Mutating an antibody Fv against 5-carboxymethyl-2-hydroxymuconate isomerase

The target is bacterial 5-carboxymethyl-2-hydroxymuconate isomerase: MPHIIVEYSKNLEAGHAIQPMIEKMHAALAQEGVDQSRIKTRAIALDHYVVGDKGNAGAMCHITLLLLEGRDDATKNKYGAPLHEIAVQTLSSKALSVAVTLEVRDMQAASYLV

The starting Fv, numbered sequentially along each chain: VH: QVQLQQSDAELVKPGASVKISCKASGYNIDDLLLHWAKQKPEQGLEWIGYIVPYYGDTKYNEKFKGKATLTADKSSSTAYMQLNSLTSEDSAVYFCKRFIIAHWGQGTTLTVSS VL: DIQMTQSPASLSVSVGETVTITCRASENNGNSLAWYQQKQGKSPQLLVYALNFLGDGVPSRFSGSGSGTQYSLKINSLQSEDFGSYYCQHQHGDHTTFGGGTRLEIK

All structures and effects on binding here are computed predictions, not measurements.

The first step mutates light-chain Y to F at position 49, and predicted binding is stronger. This framework tyrosine rests on target A27, while phenylalanine also reaches A28 and Q31, and nearby light-chain F53 picks up target E23 and K24. Losing the hydroxyl may let the ring settle against the two alanines. This becomes the current lead.

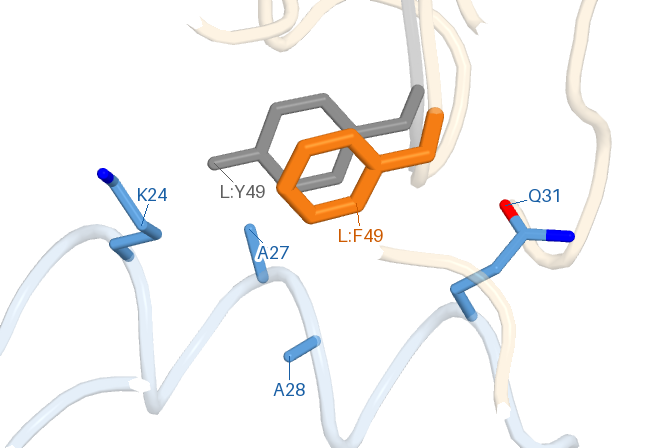
Light-chain Y to F at position 49 near target K24, A27, A28 and Q31, with the old side chain gray, the new one orange and the target blue. These views use one predicted model apiece and draw its polar contacts as dashes; the text goes by what most predictions agree on, which may be fewer bonds.

Next come light-chain F to V at position 53 and Q to S at position 91. The pair ranks lower and is dropped. Valine keeps target A27 but misses E23 and K24, while serine gives up glutamine's packing against target E32. The salt bridge from light-chain D94 to target K78 also goes.

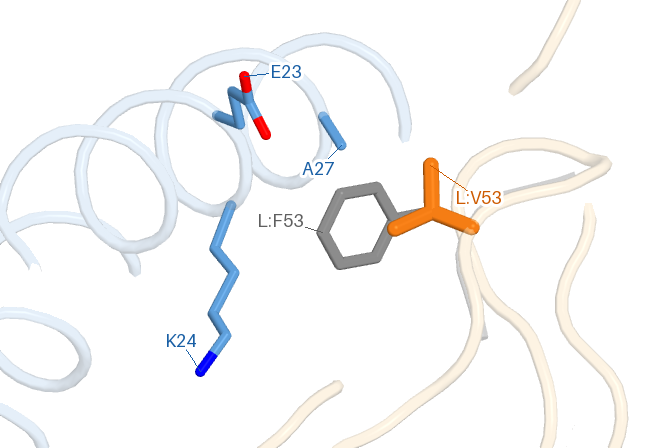
Light-chain F to V at position 53, with target E23, K24 and A27.

With light-chain F to V at position 49, predicted affinity falls sharply. No reliable bound structure emerges, but valine is probably too short to replace a ring covering target A27, A28 and Q31. Phenylalanine stays.

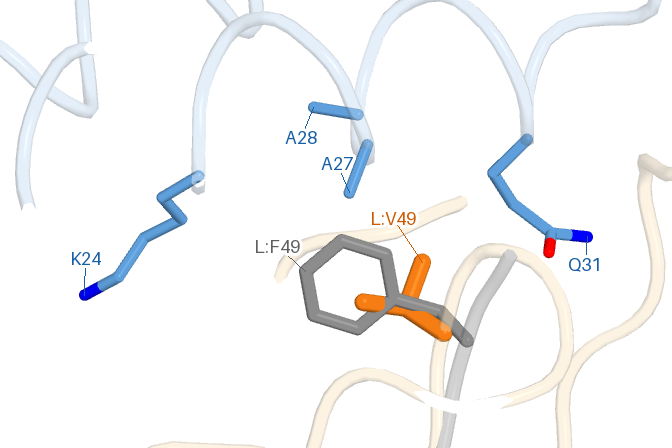
Light-chain F to V at position 49, overlaid on the earlier pose beside target A27, A28 and Q31.

Combining light-chain F to Y at position 49 with Q to S at position 91 ranks worse, so neither is kept. Tyrosine covers the same target residues as phenylalanine, but serine again loses the packing on target E32, and the bridge to target K78 disappears. Either mutation could be responsible.

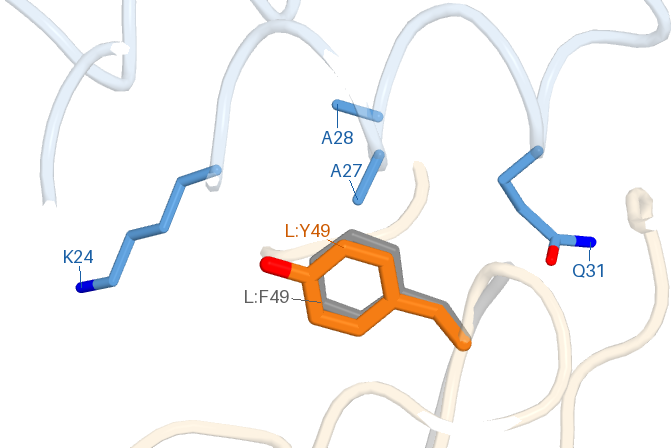
Light-chain F to Y at position 49, with target A27, A28 and Q31.

Heavy-chain Y to L at position 55 plus light-chain Q to S at position 91 ranks higher and becomes the current lead. Leucine sits against target D73 as tyrosine did, and serine only grazes target Q31, E32 and G33. Light-chain D94 loses its bridge, but heavy-chain K59 forms one with target D72, while heavy-chain Y50 and R98 gain packing on target K78 and E85, respectively. The smaller leucine may let CDR-H2 seat better, though it is not tested alone.

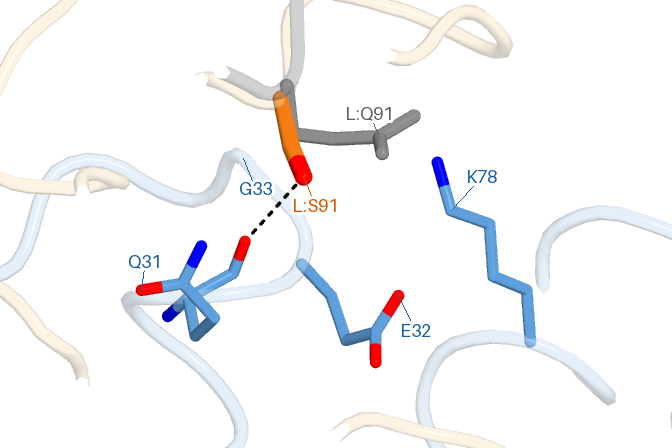
Light-chain Q to S at position 91, with target Q31, E32, G33 and K78.

The next step makes heavy-chain Y to K at position 54, heavy-chain I to L at position 101 and light-chain F to Y at position 49. Predicted affinity rises, and all three join the current lead. Neither residue at heavy-chain 54 holds a lasting contact. The CDR-H3 leucine keeps target I86 and adds K24, whose long hydrocarbon stem suits nonpolar packing, while the restored tyrosine retreats to target A27. Elsewhere, heavy-chain Y27 gains packing on target H84 and E85 and a hydrogen bond to the latter's backbone. No single mutation can take the credit.

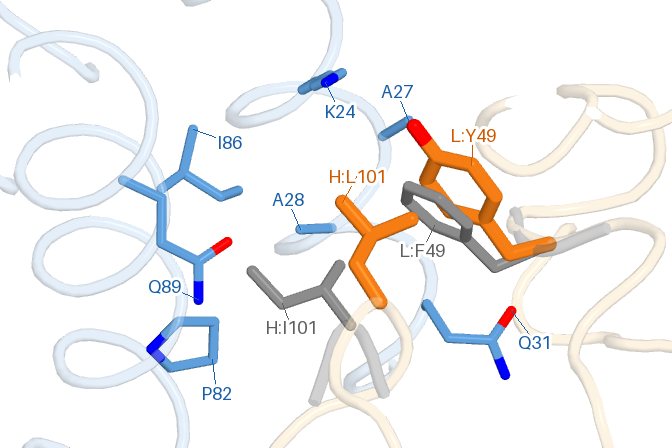
Light-chain F to Y at position 49 and heavy-chain I to L at position 101, with target K24, A27, Q31 and I86.

Heavy-chain L to A at position 33, with light-chain S to D at position 32 and A to N at position 50, ranks far lower and is discarded. The model finds no trustworthy docking. Alanine may leave a gap over target N77 and K78, and the light-chain mutations may disturb the backbone hydrogen bonds both positions make to target Q31.

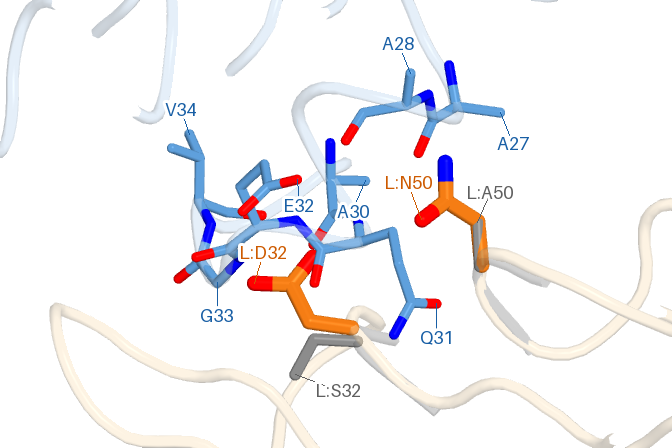
Light-chain A to N at position 50 and S to D at position 32, overlaid on the earlier pose near target A27, A30 and Q31.

Heavy-chain D to H at position 31 and R to Y at position 98, plus light-chain Y to W at position 49, give weaker predicted binding. Histidine keeps target H84, and tryptophan spreads from target A27 onto K24 and A28. Tyrosine, however, replaces arginine's salt bridge to target E85 with a neutral hydrogen bond, a plausible cost. The current lead stands.

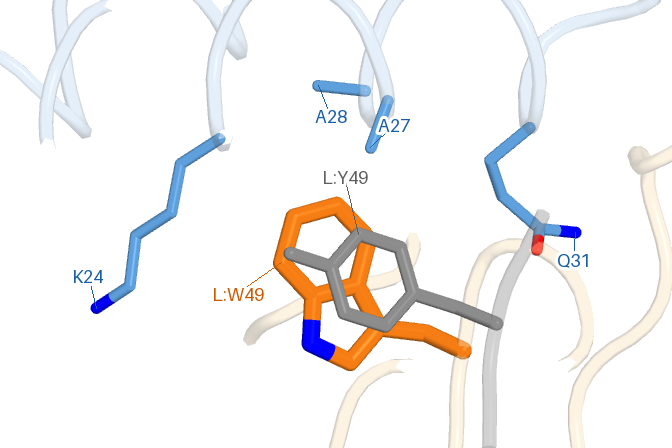
Light-chain Y to W at position 49, with target K24, A27, A28 and Q31.

A variant with heavy-chain D to A at position 31, heavy-chain F to D at position 99 and light-chain F to Y at position 53 is expected to be a weaker binder and is set aside. Tyrosine retains target A27, but alanine and heavy-chain Y27 both lose target H84. The aspartate looks especially costly, since it removes a ring lying across target P82, E85 and I86 and puts negative charge near target E32.

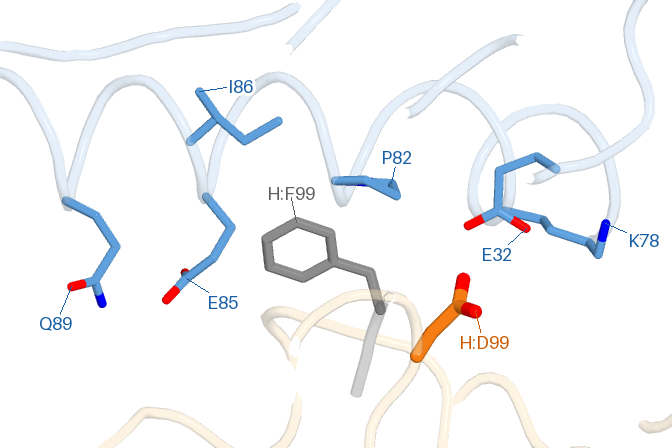
Heavy-chain F to D at position 99, with target E32, P82, E85 and I86.

Light-chain F to L at position 53 ranks about the same and is not adopted. Leucine only brushes target A27, where the ring packed, suggesting that this contact contributes little in the current lead.

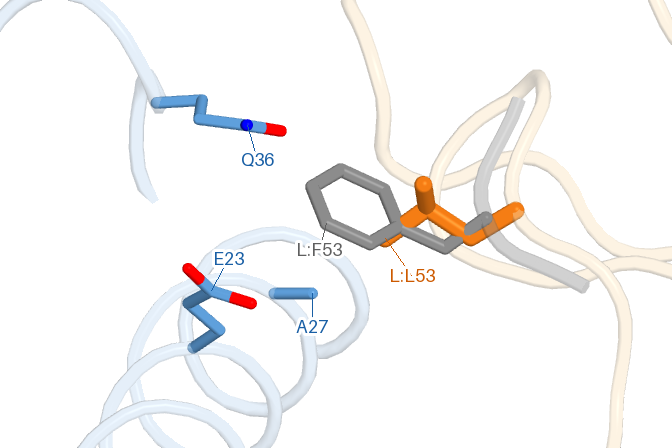
Light-chain F to L at position 53, with target E23, A27 and Q36.

After light-chain S to Y at position 32, L to F at position 33 and D to S at position 94, predicted binding is much weaker, and none is retained. Tyrosine keeps the backbone bond to target Q31 but shifts its packing to A30 and Q36, and light-chain N31 loses its hydrogen bond to target Q36. Phenylalanine, like leucine, hardly reaches target Q31. Serine relieves a repulsion with target D72 but forfeits a hydrogen bond to T75. Added bulk may be distorting CDR-L1.

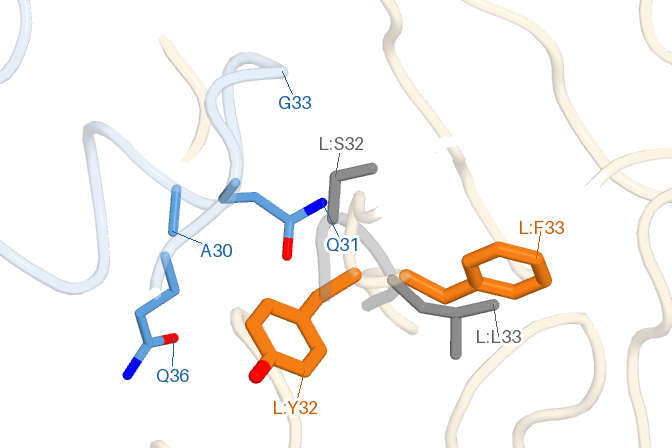
Light-chain S to Y at position 32 and L to F at position 33, with target A30, Q31, G33 and Q36.

Light-chain S to G at position 32 leaves predicted affinity essentially unchanged, so serine stays. Glycine loses the packing against target Q31 but preserves the backbone hydrogen bond, which suggests that the main chain does the useful work here.

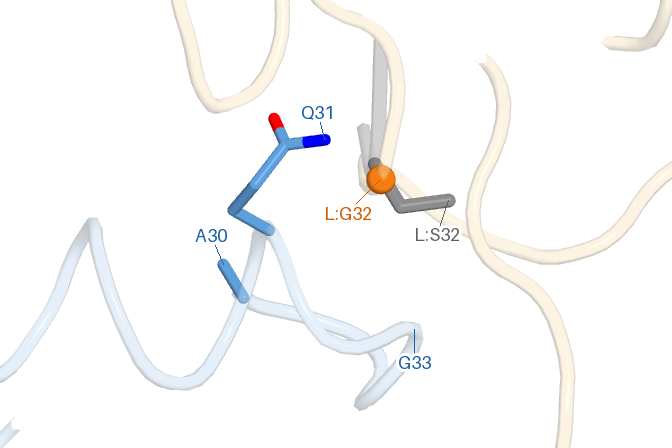
Light-chain S to G at position 32, with target A30, Q31 and G33.

Heavy-chain D to K at position 31 ranks roughly level with the current lead and is not carried forward. Aspartate lies against target H84, whereas lysine just skims H84 and A81. Since even charge reversal is tolerated, this side chain probably matters little.

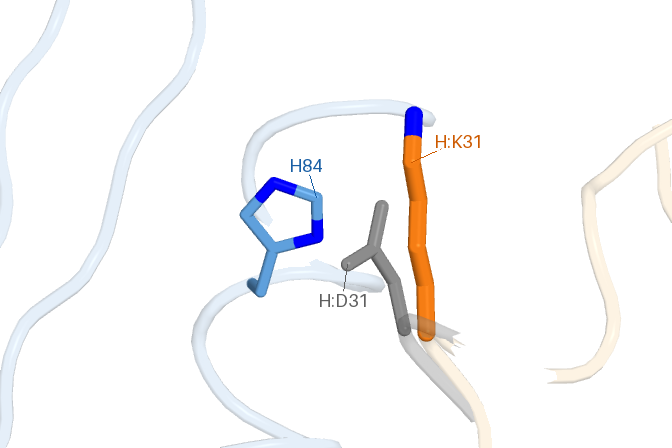
Heavy-chain D to K at position 31, with target H84.

Light-chain A to Q at position 34 ranks far worse, and alanine is kept. Glutamine packs against target Q31, which alanine scarcely met, and heavy-chain H35 gains a hydrogen bond to target E32. However, heavy-chain Y27 and D31 lose their packing on target H84, and heavy-chain V52 leaves target A74. The longer side chain may tilt the whole Fv, costing more than the new contacts repay.

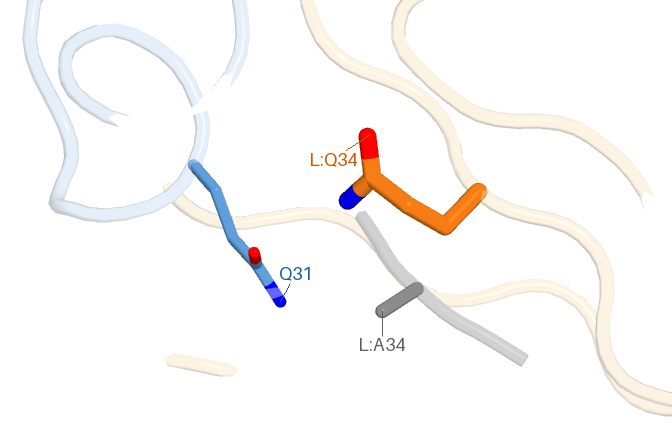
Light-chain A to Q at position 34, with target Q31.

With heavy-chain L to M at position 55, heavy-chain R to I at position 98 and light-chain S to F at position 91, predicted affinity falls. Methionine lets go of target D73, isoleucine cannot form the salt bridge to target E85, and phenylalanine trades a hydrogen bond to the target Q31 backbone for packing. Nonpolar contact apparently fails to repay these losses, and the current lead holds.

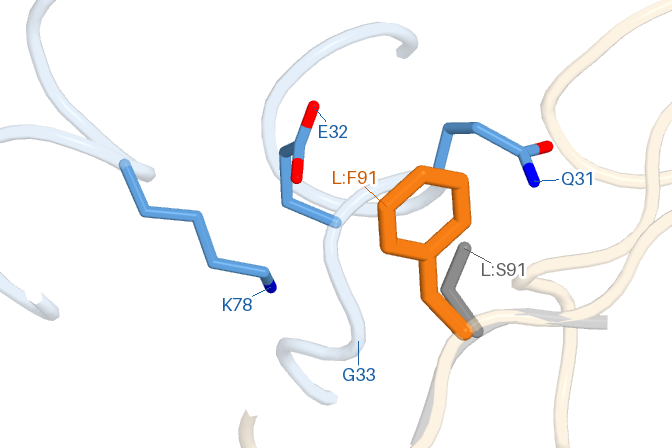
Light-chain S to F at position 91, with target Q31, E32, G33 and K78.

Heavy-chain L to Q at position 33 and K to H at position 59, with light-chain D to Q at position 56, make predicted binding far weaker and are dropped. The heavy-chain glutamine keeps target K78 but loses N77. The other two mutations remove the salt bridges to target D72 and K24, likely part of the damage.

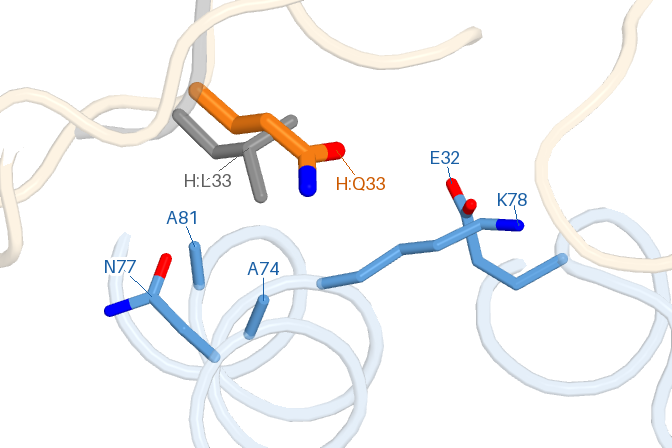
Heavy-chain L to Q at position 33, with target A74, N77, K78 and A81.

The best design comes from the sixth step and ranks far higher than the start, with a confidently predicted interface. It carries heavy-chain K54, L55 and L101 and light-chain S91, with light-chain position 49 back at tyrosine.

Its sequence: VH: QVQLQQSDAELVKPGASVKISCKASGYNIDDLLLHWAKQKPEQGLEWIGYIVPKLGDTKYNEKFKGKATLTADKSSSTAYMQLNSLTSEDSAVYFCKRFILAHWGQGTTLTVSS VL: DIQMTQSPASLSVSVGETVTITCRASENNGNSLAWYQQKQGKSPQLLVYALNFLGDGVPSRFSGSGSGTQYSLKINSLQSEDFGSYYCQHSHGDHTTFGGGTRLEIK

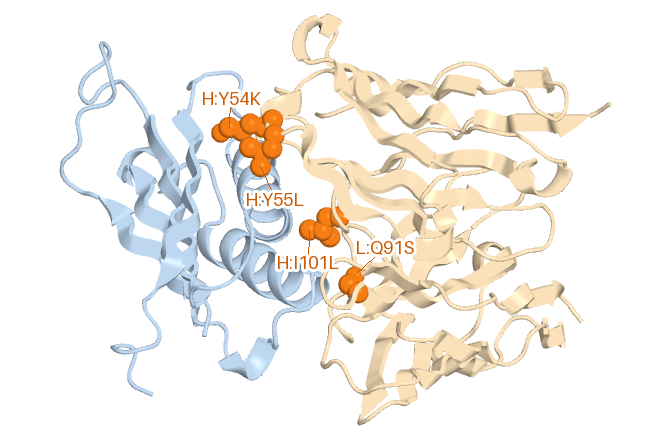
The whole final complex, with the target pale blue, the binder pale orange and side chains that differ from the start as orange spheres.

Overall, the predictions favor nonpolar packing on the target's helices, supported by complementary charges. On the heavy chain, that means aromatic Y27 at target H84 and E85, F99 over target P82 and I86, and leucines at positions 33, 55 and 101 against target K78, D73 and I86, respectively. The favored salt bridges join heavy-chain R98 to target E85, heavy-chain K59 to target D72, and light-chain D56 to target K24. These preferences come from combined mutations, so their individual weights are uncertain.

Around target A27 and Q31, the predictions favor a ring at light-chain 49 and a small residue at light-chain 34, and probably small ones at light-chain 32 and 50, whose backbones bond to target Q31. Heavy-chain 31 and light-chain 53 allow some freedom. The changes to avoid are crowding target Q31, shrinking light-chain 49 to valine, putting an acid at heavy-chain 99 and neutralizing the favored salt bridges.